Redesigning a nanobody against a plant bZIP protein

The target is a bZIP domain-containing protein from a seed plant, and the sequence used may be just one domain of it. The site lies on its helices, where acidic side chains flank a patch of leucine, isoleucine and histidine.

Target sequence: MMFSRLFGRPKEEANPISTLDKLNETLEMLEKKEKVLQKKIQAEVEKARDFTRAKNKKAAIQCLKRKRLYEVQIEQLGNYQLRIHDQMIMLEGAKATTETVAALRTGS

Starting nanobody: EVQLVESGGGLVQTGDSLRLSCAASGSTSGILVMAWFRQAPGKQRELVARVSRNGDTKYADFAKVRFTISRDTAKQTVYLQMSSLRPEDTAVYYCAVFKGRYPYWGQGTQVTVSS

Here is the predicted structure of the unmutated complex.
């Protein structure tokens, strides 16, 4: 299954350091979204426990269904994070070349 | 703050195998990707292989058949099993960890393959 491309096609840039900064900003945003989803999962777990203690099995089951939907979203975020890191890995070679050229220009 | 220590390099003959290890220490929570790069004399550093925390792997074309990357998440350690080594595999092999804006690098371990 092909997931939606959240970032579109990134520009090819001559300055990989600027591209790496943008990729890192996106990675930080995805990490923040993951933390929010983790908090929502914990809240559903606590509500499910409360409903179970109150012998309301129907409400407890709904909490666990929402928990699972959040877990699916976390899996999708993990896939996007990996693709971002793969792009950062590719840019390490280009970054080394660009840093060499930039160092020669700024070292003048 | 992540510190990386590679080991397992050495001098071997064509056709031999080596296993490289890299242990991560320090603030290791949140490490998504661990990788091996190599740099031969006079060449740019290049990816060998990387592995995600879920076990997904990718390899450079030269490594696909002869090298295997693996990860022990409990020990925060990444391995590179190299087989059928050739003189062109001679390089310093670097461990890298992707956690934030820039990768953390190890000191490197020398692999030398004699004919």
């Amino acid at each position: 299954m092909m997931f939606s491309r959240l970032f579109g096609r990134p520009k090819e840039e001559a300055n990989p350091i600027s591209t790496l900064d943008k990729l890192n900003e996106t990675l930080e945003m995805l990490e923040k979204k993951e933390k929010v989803l983790q908090k929502k999962i914990q809240a559903e777990v606590e509500k499910a426990r409360d409903f179970t203690r109150a012998k309301n099995k129907k409400a407890a089951i709904q909490c666990l269904k929402r928990k699972r939907l959040y877990e699916v979203q976390i899996e999708q975020l993990g896939n996007y994070q990996l693709r971002i890191h793969d792009q950062m890995i590719m840019l390490e070679g280009a970054k080394a070349t660009t840093e060499t050229v930039a160092a020669l220009r700024t070292g003048s | 703050e992540v510190q990386l220590v590679e080991s397992g390099g050495g001098l071997v003959q064509t056709g031999d195998s080596l296993r490289l290890s890299c242990a991560a220490s320090g603030s290791t929570s949140g490490i998504l990707v661990m990788a091996w790069f190599r740099q031969a004399p006079g060449k740019q550093r290049e990816l060998v292989a990387r592995v995600s925390r879920n076990g997904d792997t990718k390899y450079a074309d030269f490594a696909k058949v002869r090298f295997t990357i693996s990860r022990d998440t409990a020990k925060q350690t990444v391995y590179l099993q190299m087989s059928s080594l050739r003189p062109e595999d001679t390089a310093v092999y670097y461990c890298a960890v992707f956690k934030g804006r820039y990768p953390y690098w190890g000191q490197g371990t020398q692999v030398t393959v004699s004919s």

All structures and outcomes here are computed, by judging the interface of a predicted complex, and none is measured. Numbering runs sequentially along each chain, without an antibody scheme.

At the start, binder Leu32 and Val33 in CDR1 and Phe98 in CDR3 gather around target His85. The binder's framework residues Phe37 and Leu47 cover target Ile89, while its CDR2 residues Arg50 and Arg53 form salt bridges with target Asp86 and Glu34, respectively. Every change is made in the binder, and each variant is compared with the working design, the best one so far.

Q: What happens with Lys99Gln/Pro103Gly, both in CDR3?

A: The pair is predicted to be harmless but no better, so the working design stays. Lys99 only grazes target Glu31 and Pro103 rests against target Glu92, whereas neither replacement holds a steady contact. The binder shifts and its Gly100 backbone gains a hydrogen bond to target His85, which may offset the loss.

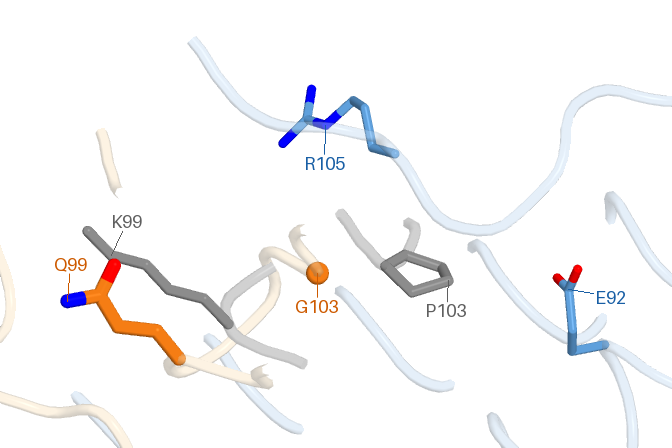
Pro103Gly and Lys99Gln, with old side chains in gray, new ones in orange, and target Glu92 and Arg105 in blue. In every panel, a dashed line is a polar contact in that particular model; the text goes by what most predictions agree on, which may be fewer bonds.

Q: How does Ser52Asp/Phe98Gly, in CDR2 and CDR3, compare?

A: It scores about level and is not kept. Asp52 has less contact with target Leu82 than serine does, and removing the ring at 98 gives up target Ile89 and most of the contact with His85. The binder resettles with its Arg53 against target Gly78, but the contacts do not clearly explain why the lost packing costs so little.

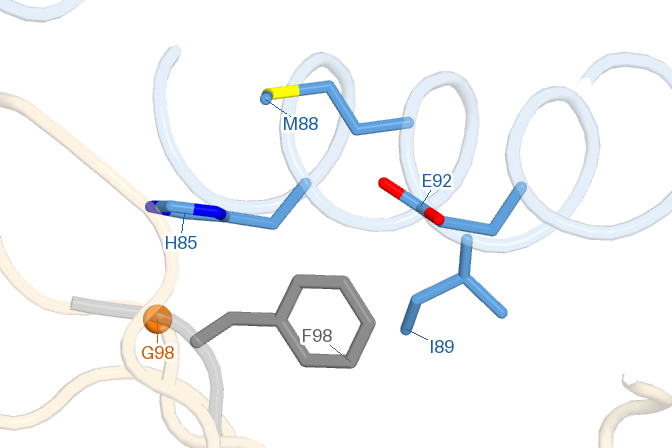
Phe98Gly beside target His85, Met88, Ile89 and Glu92.

Q: What about Arg50Asn/Arg101Leu, in the same two loops?

A: This variant comes out behind in the prediction. Arg50 pairs with target Asp86 and lies along Leu82 and Ile89, while Arg101 meets target Asn24. The variant cannot be placed reliably, so its contacts are unknown. Removing two positive charges beside an acidic surface is a plausible cause.

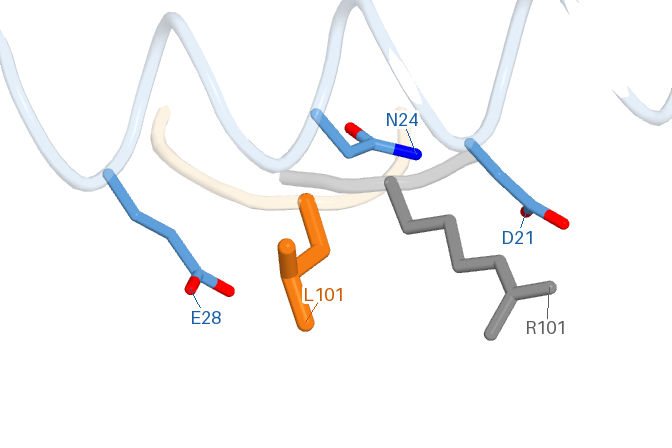
Arg101Leu with target Asp21, Asn24 and Glu28.

Q: How does Leu32Met/Arg50Phe fare?

A: The modelled interaction gets weaker, and no dependable arrangement emerges. Leu32 normally sits against target Gln81 and His85. Phenylalanine at 50 cannot reproduce the salt bridge to target Asp86, which again suggests that arginine matters, though methionine may share the blame.

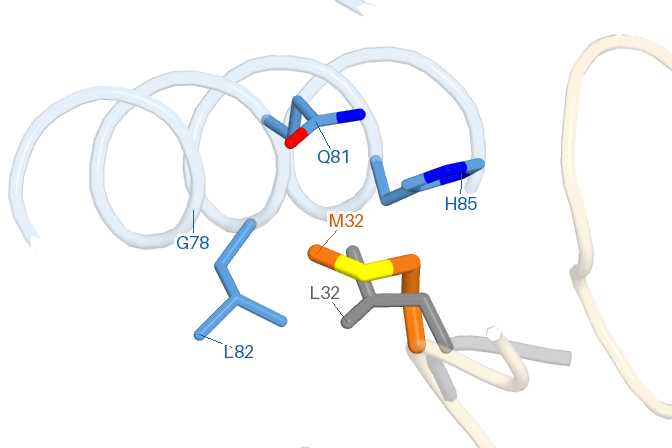
Leu32Met among target Gly78, Gln81, Leu82 and His85.

Q: What follows from Lys58Asn/Gly100Pro, in CDR2 and CDR3?

A: It scores below the working design. The original contacts are faint, Lys58 with target Asp86 and Gly100 with target Asn24 and Met88, and the variant's placement is uncertain, so contacts explain little. Proline may restrict a loop shape that glycine allows, or the lysine's charge may count.

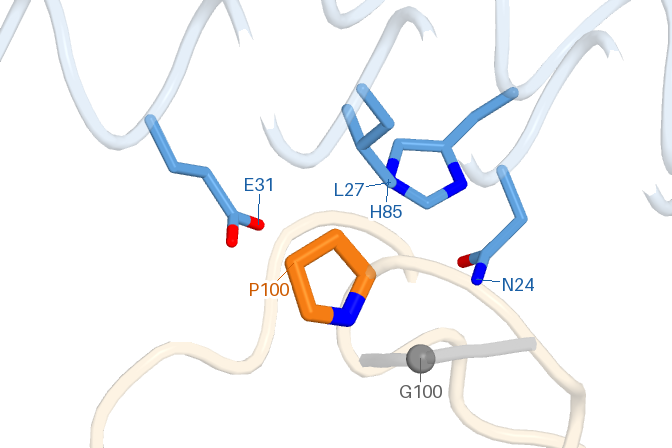
Gly100Pro, laid onto the earlier design's pose, near target Asn24, Leu27, Glu31 and His85.

Q: And Leu32Tyr/Pro103Arg?

A: This pair is predicted to be helpful and enters the working design. Tyr32 meets target Gln81 and His85, as leucine does. Arg103 keeps proline's contact with target Glu92, adds a salt bridge to it and reaches target Leu20. That charge pairing is the likelier source of the gain, despite the like charge of target Lys95 nearby, but neither change is tested alone.

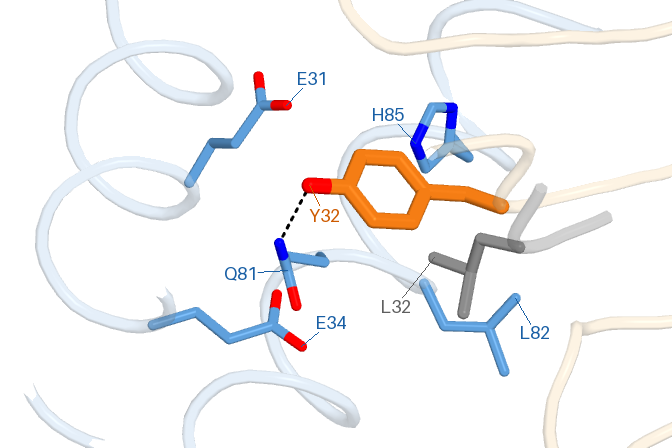
Leu32Tyr with target Glu31, Glu34, Gln81, Leu82 and His85.

Q: What does Val33Met/Gly100Ser do?

A: It comes out ahead in the prediction, and both changes are carried forward. Valine reaches only target His85, while the longer methionine spans Leu82 as well, perhaps covering the patch more fully. Ser100, like glycine, makes only glancing contacts.

The binder also moves. Its Tyr32 gains a hydrogen bond to target His85, its Gln44 meets target Ala96, and its Arg53 trades target Glu34 for the backbone of Glu75. Binder Arg50 and Asp56 let go of target Ile89 and Leu82, respectively.

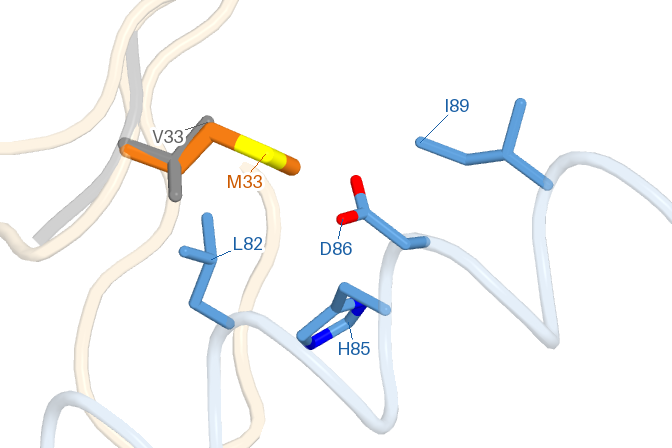
Val33Met, with the old binder laid onto the new pose, beside target Leu82, His85, Asp86 and Ile89.

Q: Where does Ser100Pro/Arg101Tyr land?

A: It scores far below the working design, with no trustworthy placement. Arg101 by now lies across target Leu27, Glu28 and Glu31 and forms a salt bridge with Glu31. Tyrosine cannot supply that charge, and proline may distort the loop as well.

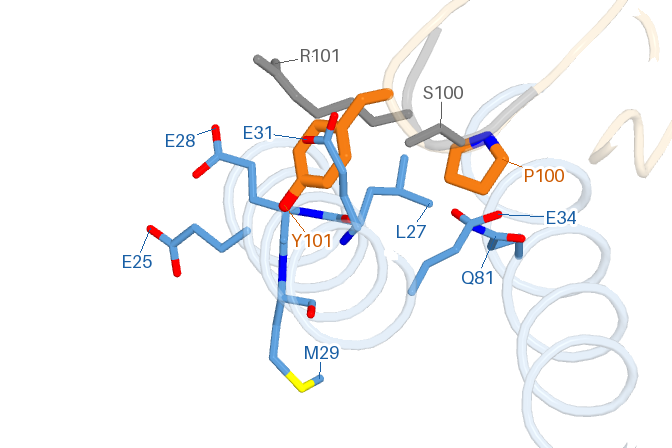
Arg101Tyr and Ser100Pro, laid onto the earlier design's pose, near target Leu27, Glu28, Glu31 and Glu34.

Q: What is the effect of Lys58Asn/Ser100Met?

A: The modelled interaction gets much weaker. Lys58 only brushes target Asp86, Ser100 sits loosely between the target's Glu31 and His85 regions, and the variant's position is unresolved. Methionine might be too bulky, but Lys58Asn has now appeared in two losing variants and could also contribute.

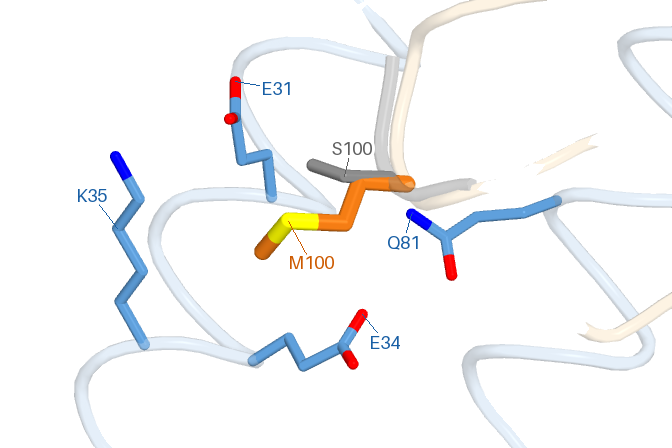
Ser100Met with target Glu31, Glu34, Lys35 and Gln81.

Q: How about Tyr32Leu/Ser52Asp?

A: It scores far above the working design and takes its place. Leu32 keeps tyrosine's packing against target Gly78, Gln81 and Leu82 but releases His85. Asp52 touches target Leu82, as serine does.

The new contacts appear elsewhere. Binder Arg53 settles against target Gly78 and hydrogen bonds to Asn79, and the binder's Ser100 backbone bonds to target His85, although binder Arg103 loses touch with that histidine. Aspartate may help orient its neighbour Arg53, and leucine may free His85 for a new partner. The credit cannot be divided.

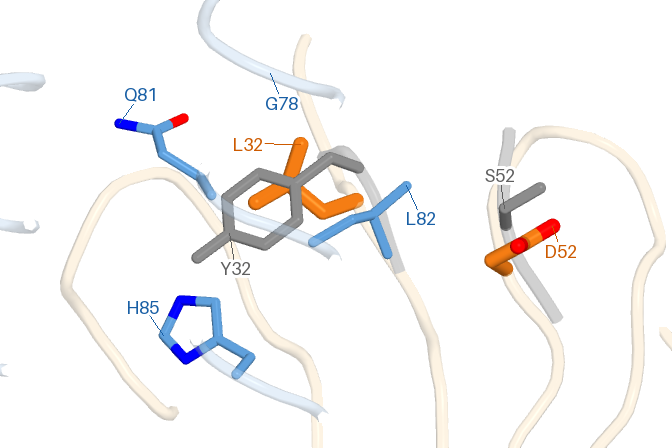
Tyr32Leu and Ser52Asp beside target Gly78, Gln81, Leu82 and His85.

Q: What comes of Leu32Ser/Ser100Ala?

A: The pair is predicted to be very harmful. Ser32 hydrogen bonds to target His85 but loses leucine's packing along Gly78, Gln81 and Leu82, while Ala100 keeps the backbone bond. The binder shifts, gaining contacts at target Ile89 and Glu92 as its Arg53 leaves target Glu75, Gly78 and Asn79. The loss of nonpolar bulk at 32 seems the likelier cause.

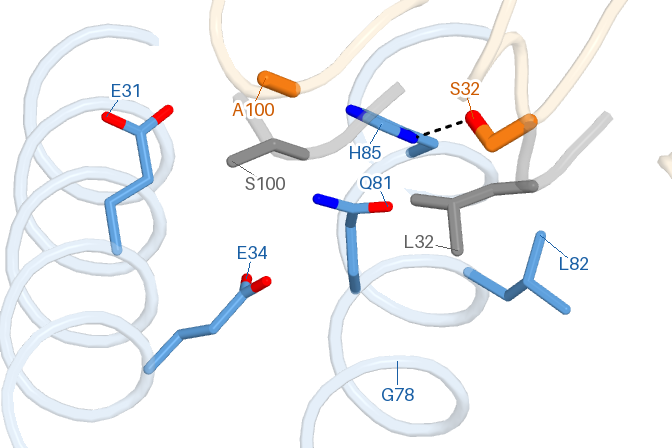
Ser100Ala and Leu32Ser with target Glu31, Gly78, Gln81, Leu82 and His85.

Q: How does Arg50Tyr/Phe98Asn turn out?

A: It falls behind in the prediction. Tyr50 touches target Asp86 and Ile89, but offers Asp86 a hydrogen bond in place of a salt bridge. Asn98 bonds to target His85 and no longer reaches Ile89. Binder Phe37 and Lys58 also lose packing against target Ile89 and Asp86, respectively. The new hydrogen bonds apparently do not repay these losses.

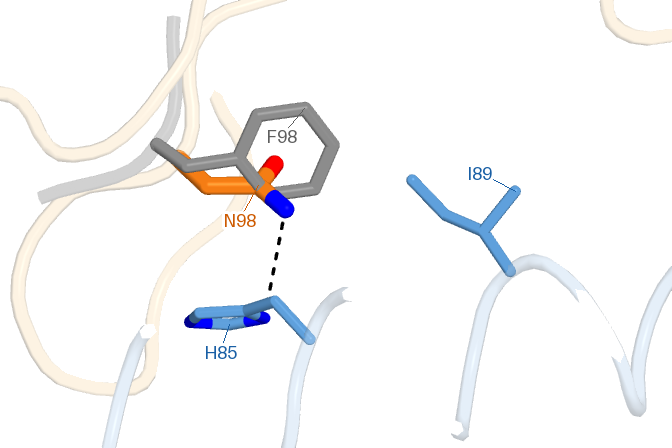
Phe98Asn beside target His85 and Ile89.

Q: What happens with Ser100Glu/Arg101Lys?

A: The modelled interaction becomes far weaker. Glu100 retains the backbone bond to target His85 but brings a negative charge close to target Glu31 and Glu34, where repulsion is likely. Lys101 pairs only with target Glu31, whereas arginine's broader charged group also engages Glu28. Binder Tyr102 loses its hold on target Glu31 too.

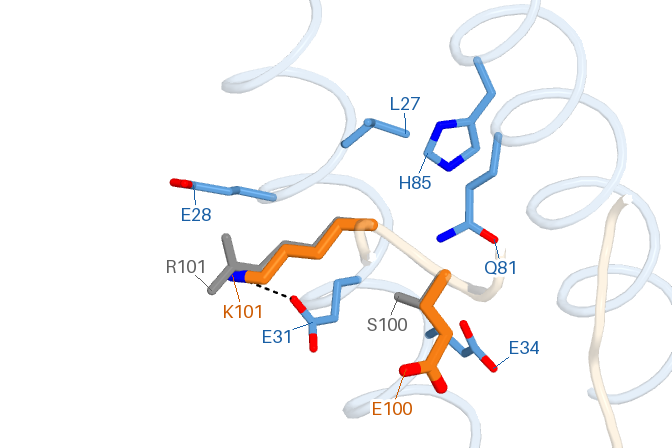
Arg101Lys and Ser100Glu with target Leu27, Glu28, Glu31, Glu34 and His85.

Q: And Arg101Pro/Tyr102Asn, side by side in CDR3?

A: This variant scores far below the working design and cannot be positioned with confidence. It removes both the arginine that pairs with target Glu28 and Glu31 and the tyrosine that leans on Glu31 and hydrogen bonds to it. The loop probably loses most of its grip on that helix.

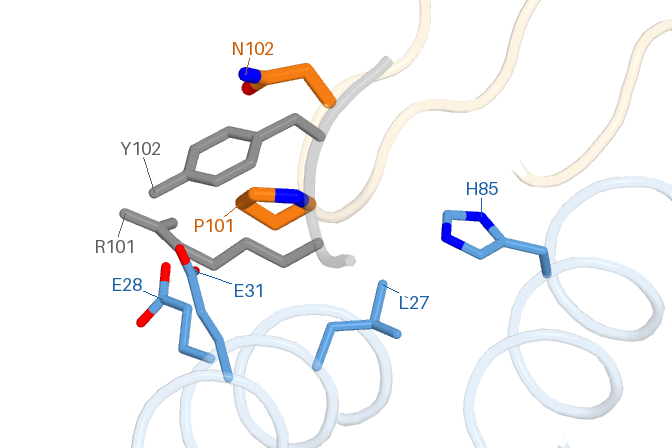
Arg101Pro and Tyr102Asn near target Leu27, Glu28, Glu31 and His85.

Q: What does Met33Ile/Ser100Gly do?

A: It is predicted to be harmful. The shorter, branched isoleucine keeps target Leu82 but misses His85. Gly100 preserves the backbone bond to target His85, yet binder Tyr102 comes away from target Glu31. Serine may steady the loop better than flexible glycine, though either change could be responsible.

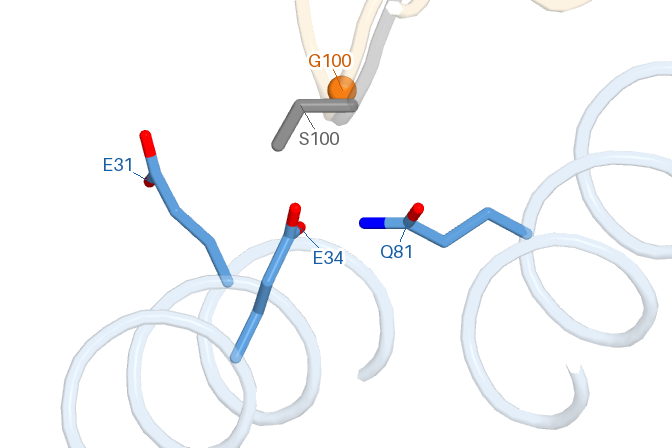
Ser100Gly with target Glu31, Glu34 and Gln81.

Q: How does Ser100Thr/Arg101Tyr compare?

A: It comes out far behind in the prediction. Thr100 keeps the backbone bond to target His85. Tyr101 still covers target Leu27, Glu28 and Glu31 and even adds Asn24, but the salt bridges are gone. This suggests that packing cannot replace charge here, although threonine's branching may also cost something.

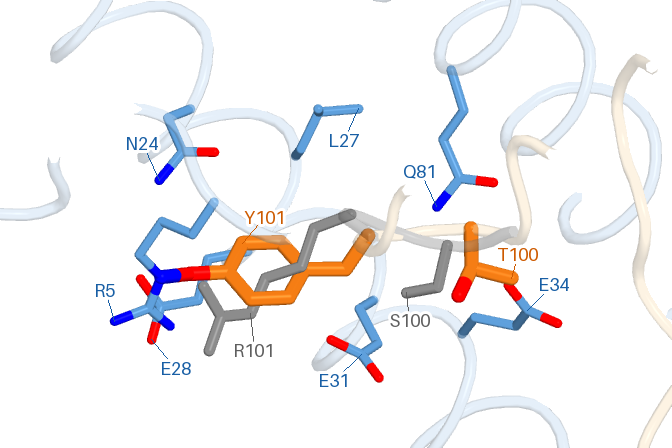
Arg101Tyr and Ser100Thr, with the old binder laid onto the new pose, near target Asn24, Leu27, Glu28 and Glu31.

Q: What about Arg53Asn/Lys58Arg, both in CDR2?

A: The prediction is about unchanged, and the working design stays. Arg58 preserves lysine's packing and salt bridge with target Asp86. Asn53 gives up target Glu75, Gly78 and Asn79 and merely skims Leu82. Either those contacts are worth little, or arginine at 58 compensates in a way the contacts do not reveal.

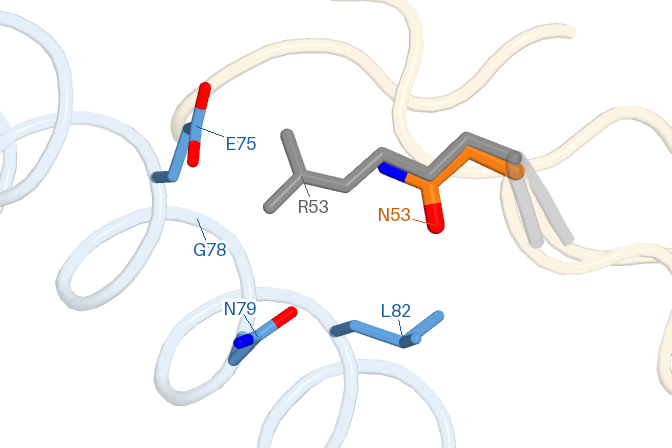
Arg53Asn beside target Glu75, Gly78, Asn79 and Leu82.

The best design overall is the one reached with Tyr32Leu/Ser52Asp. Since position 32 is back to leucine, it differs from the start by Val33Met/Ser52Asp/Gly100Ser/Pro103Arg. It scores far above the starting nanobody, and its interface is predicted with confidence.

Final sequence: EVQLVESGGGLVQTGDSLRLSCAASGSTSGILMMAWFRQAPGKQRELVARVDRNGDTKYADFAKVRFTISRDTAKQTVYLQMSSLRPEDTAVYYCAVFKSRYRYWGQGTQVTVSS

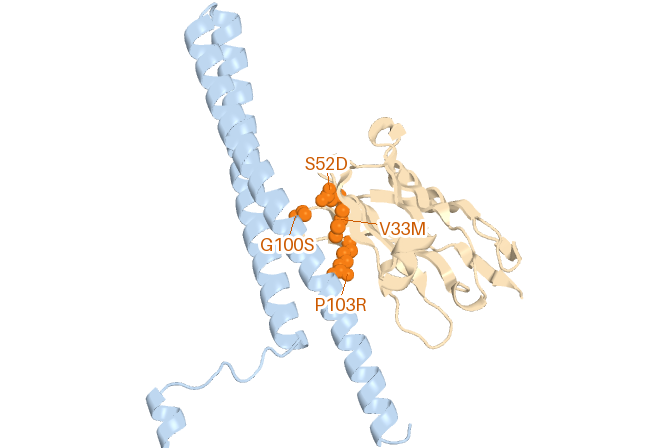
The whole final complex, with the target in pale blue, the binder in pale orange and the side chains that differ from the start as orange spheres.

So what does this target want from a binder? The changes all come in pairs, so preferences at single positions are inferences. At the centre, the predictions favor nonpolar cover over target Leu82, His85 and Ile89, supplied by binder Leu32, Met33, Phe37, Leu47 and Phe98, though one early variant loses the ring at 98 without a net cost. Binder Asp52 is favored together with Leu32.

Around that centre, they favor positive side chains facing the target's acids: binder Arg101 at target Glu28 and Glu31, binder Arg50 and lysine or arginine at 58 at target Asp86, and binder Arg103 at target Glu92. In CDR3 they also favor a small serine at 100, whose backbone bonds to target His85, and tyrosine at 102 against target Glu31. Binder position 53 appears more tolerant.

The predictions argue against replacing the binder's arginines at 50 or 101, shrinking 32 to serine, putting proline at 100 or 101, and placing a bulky or acidic side chain at 100.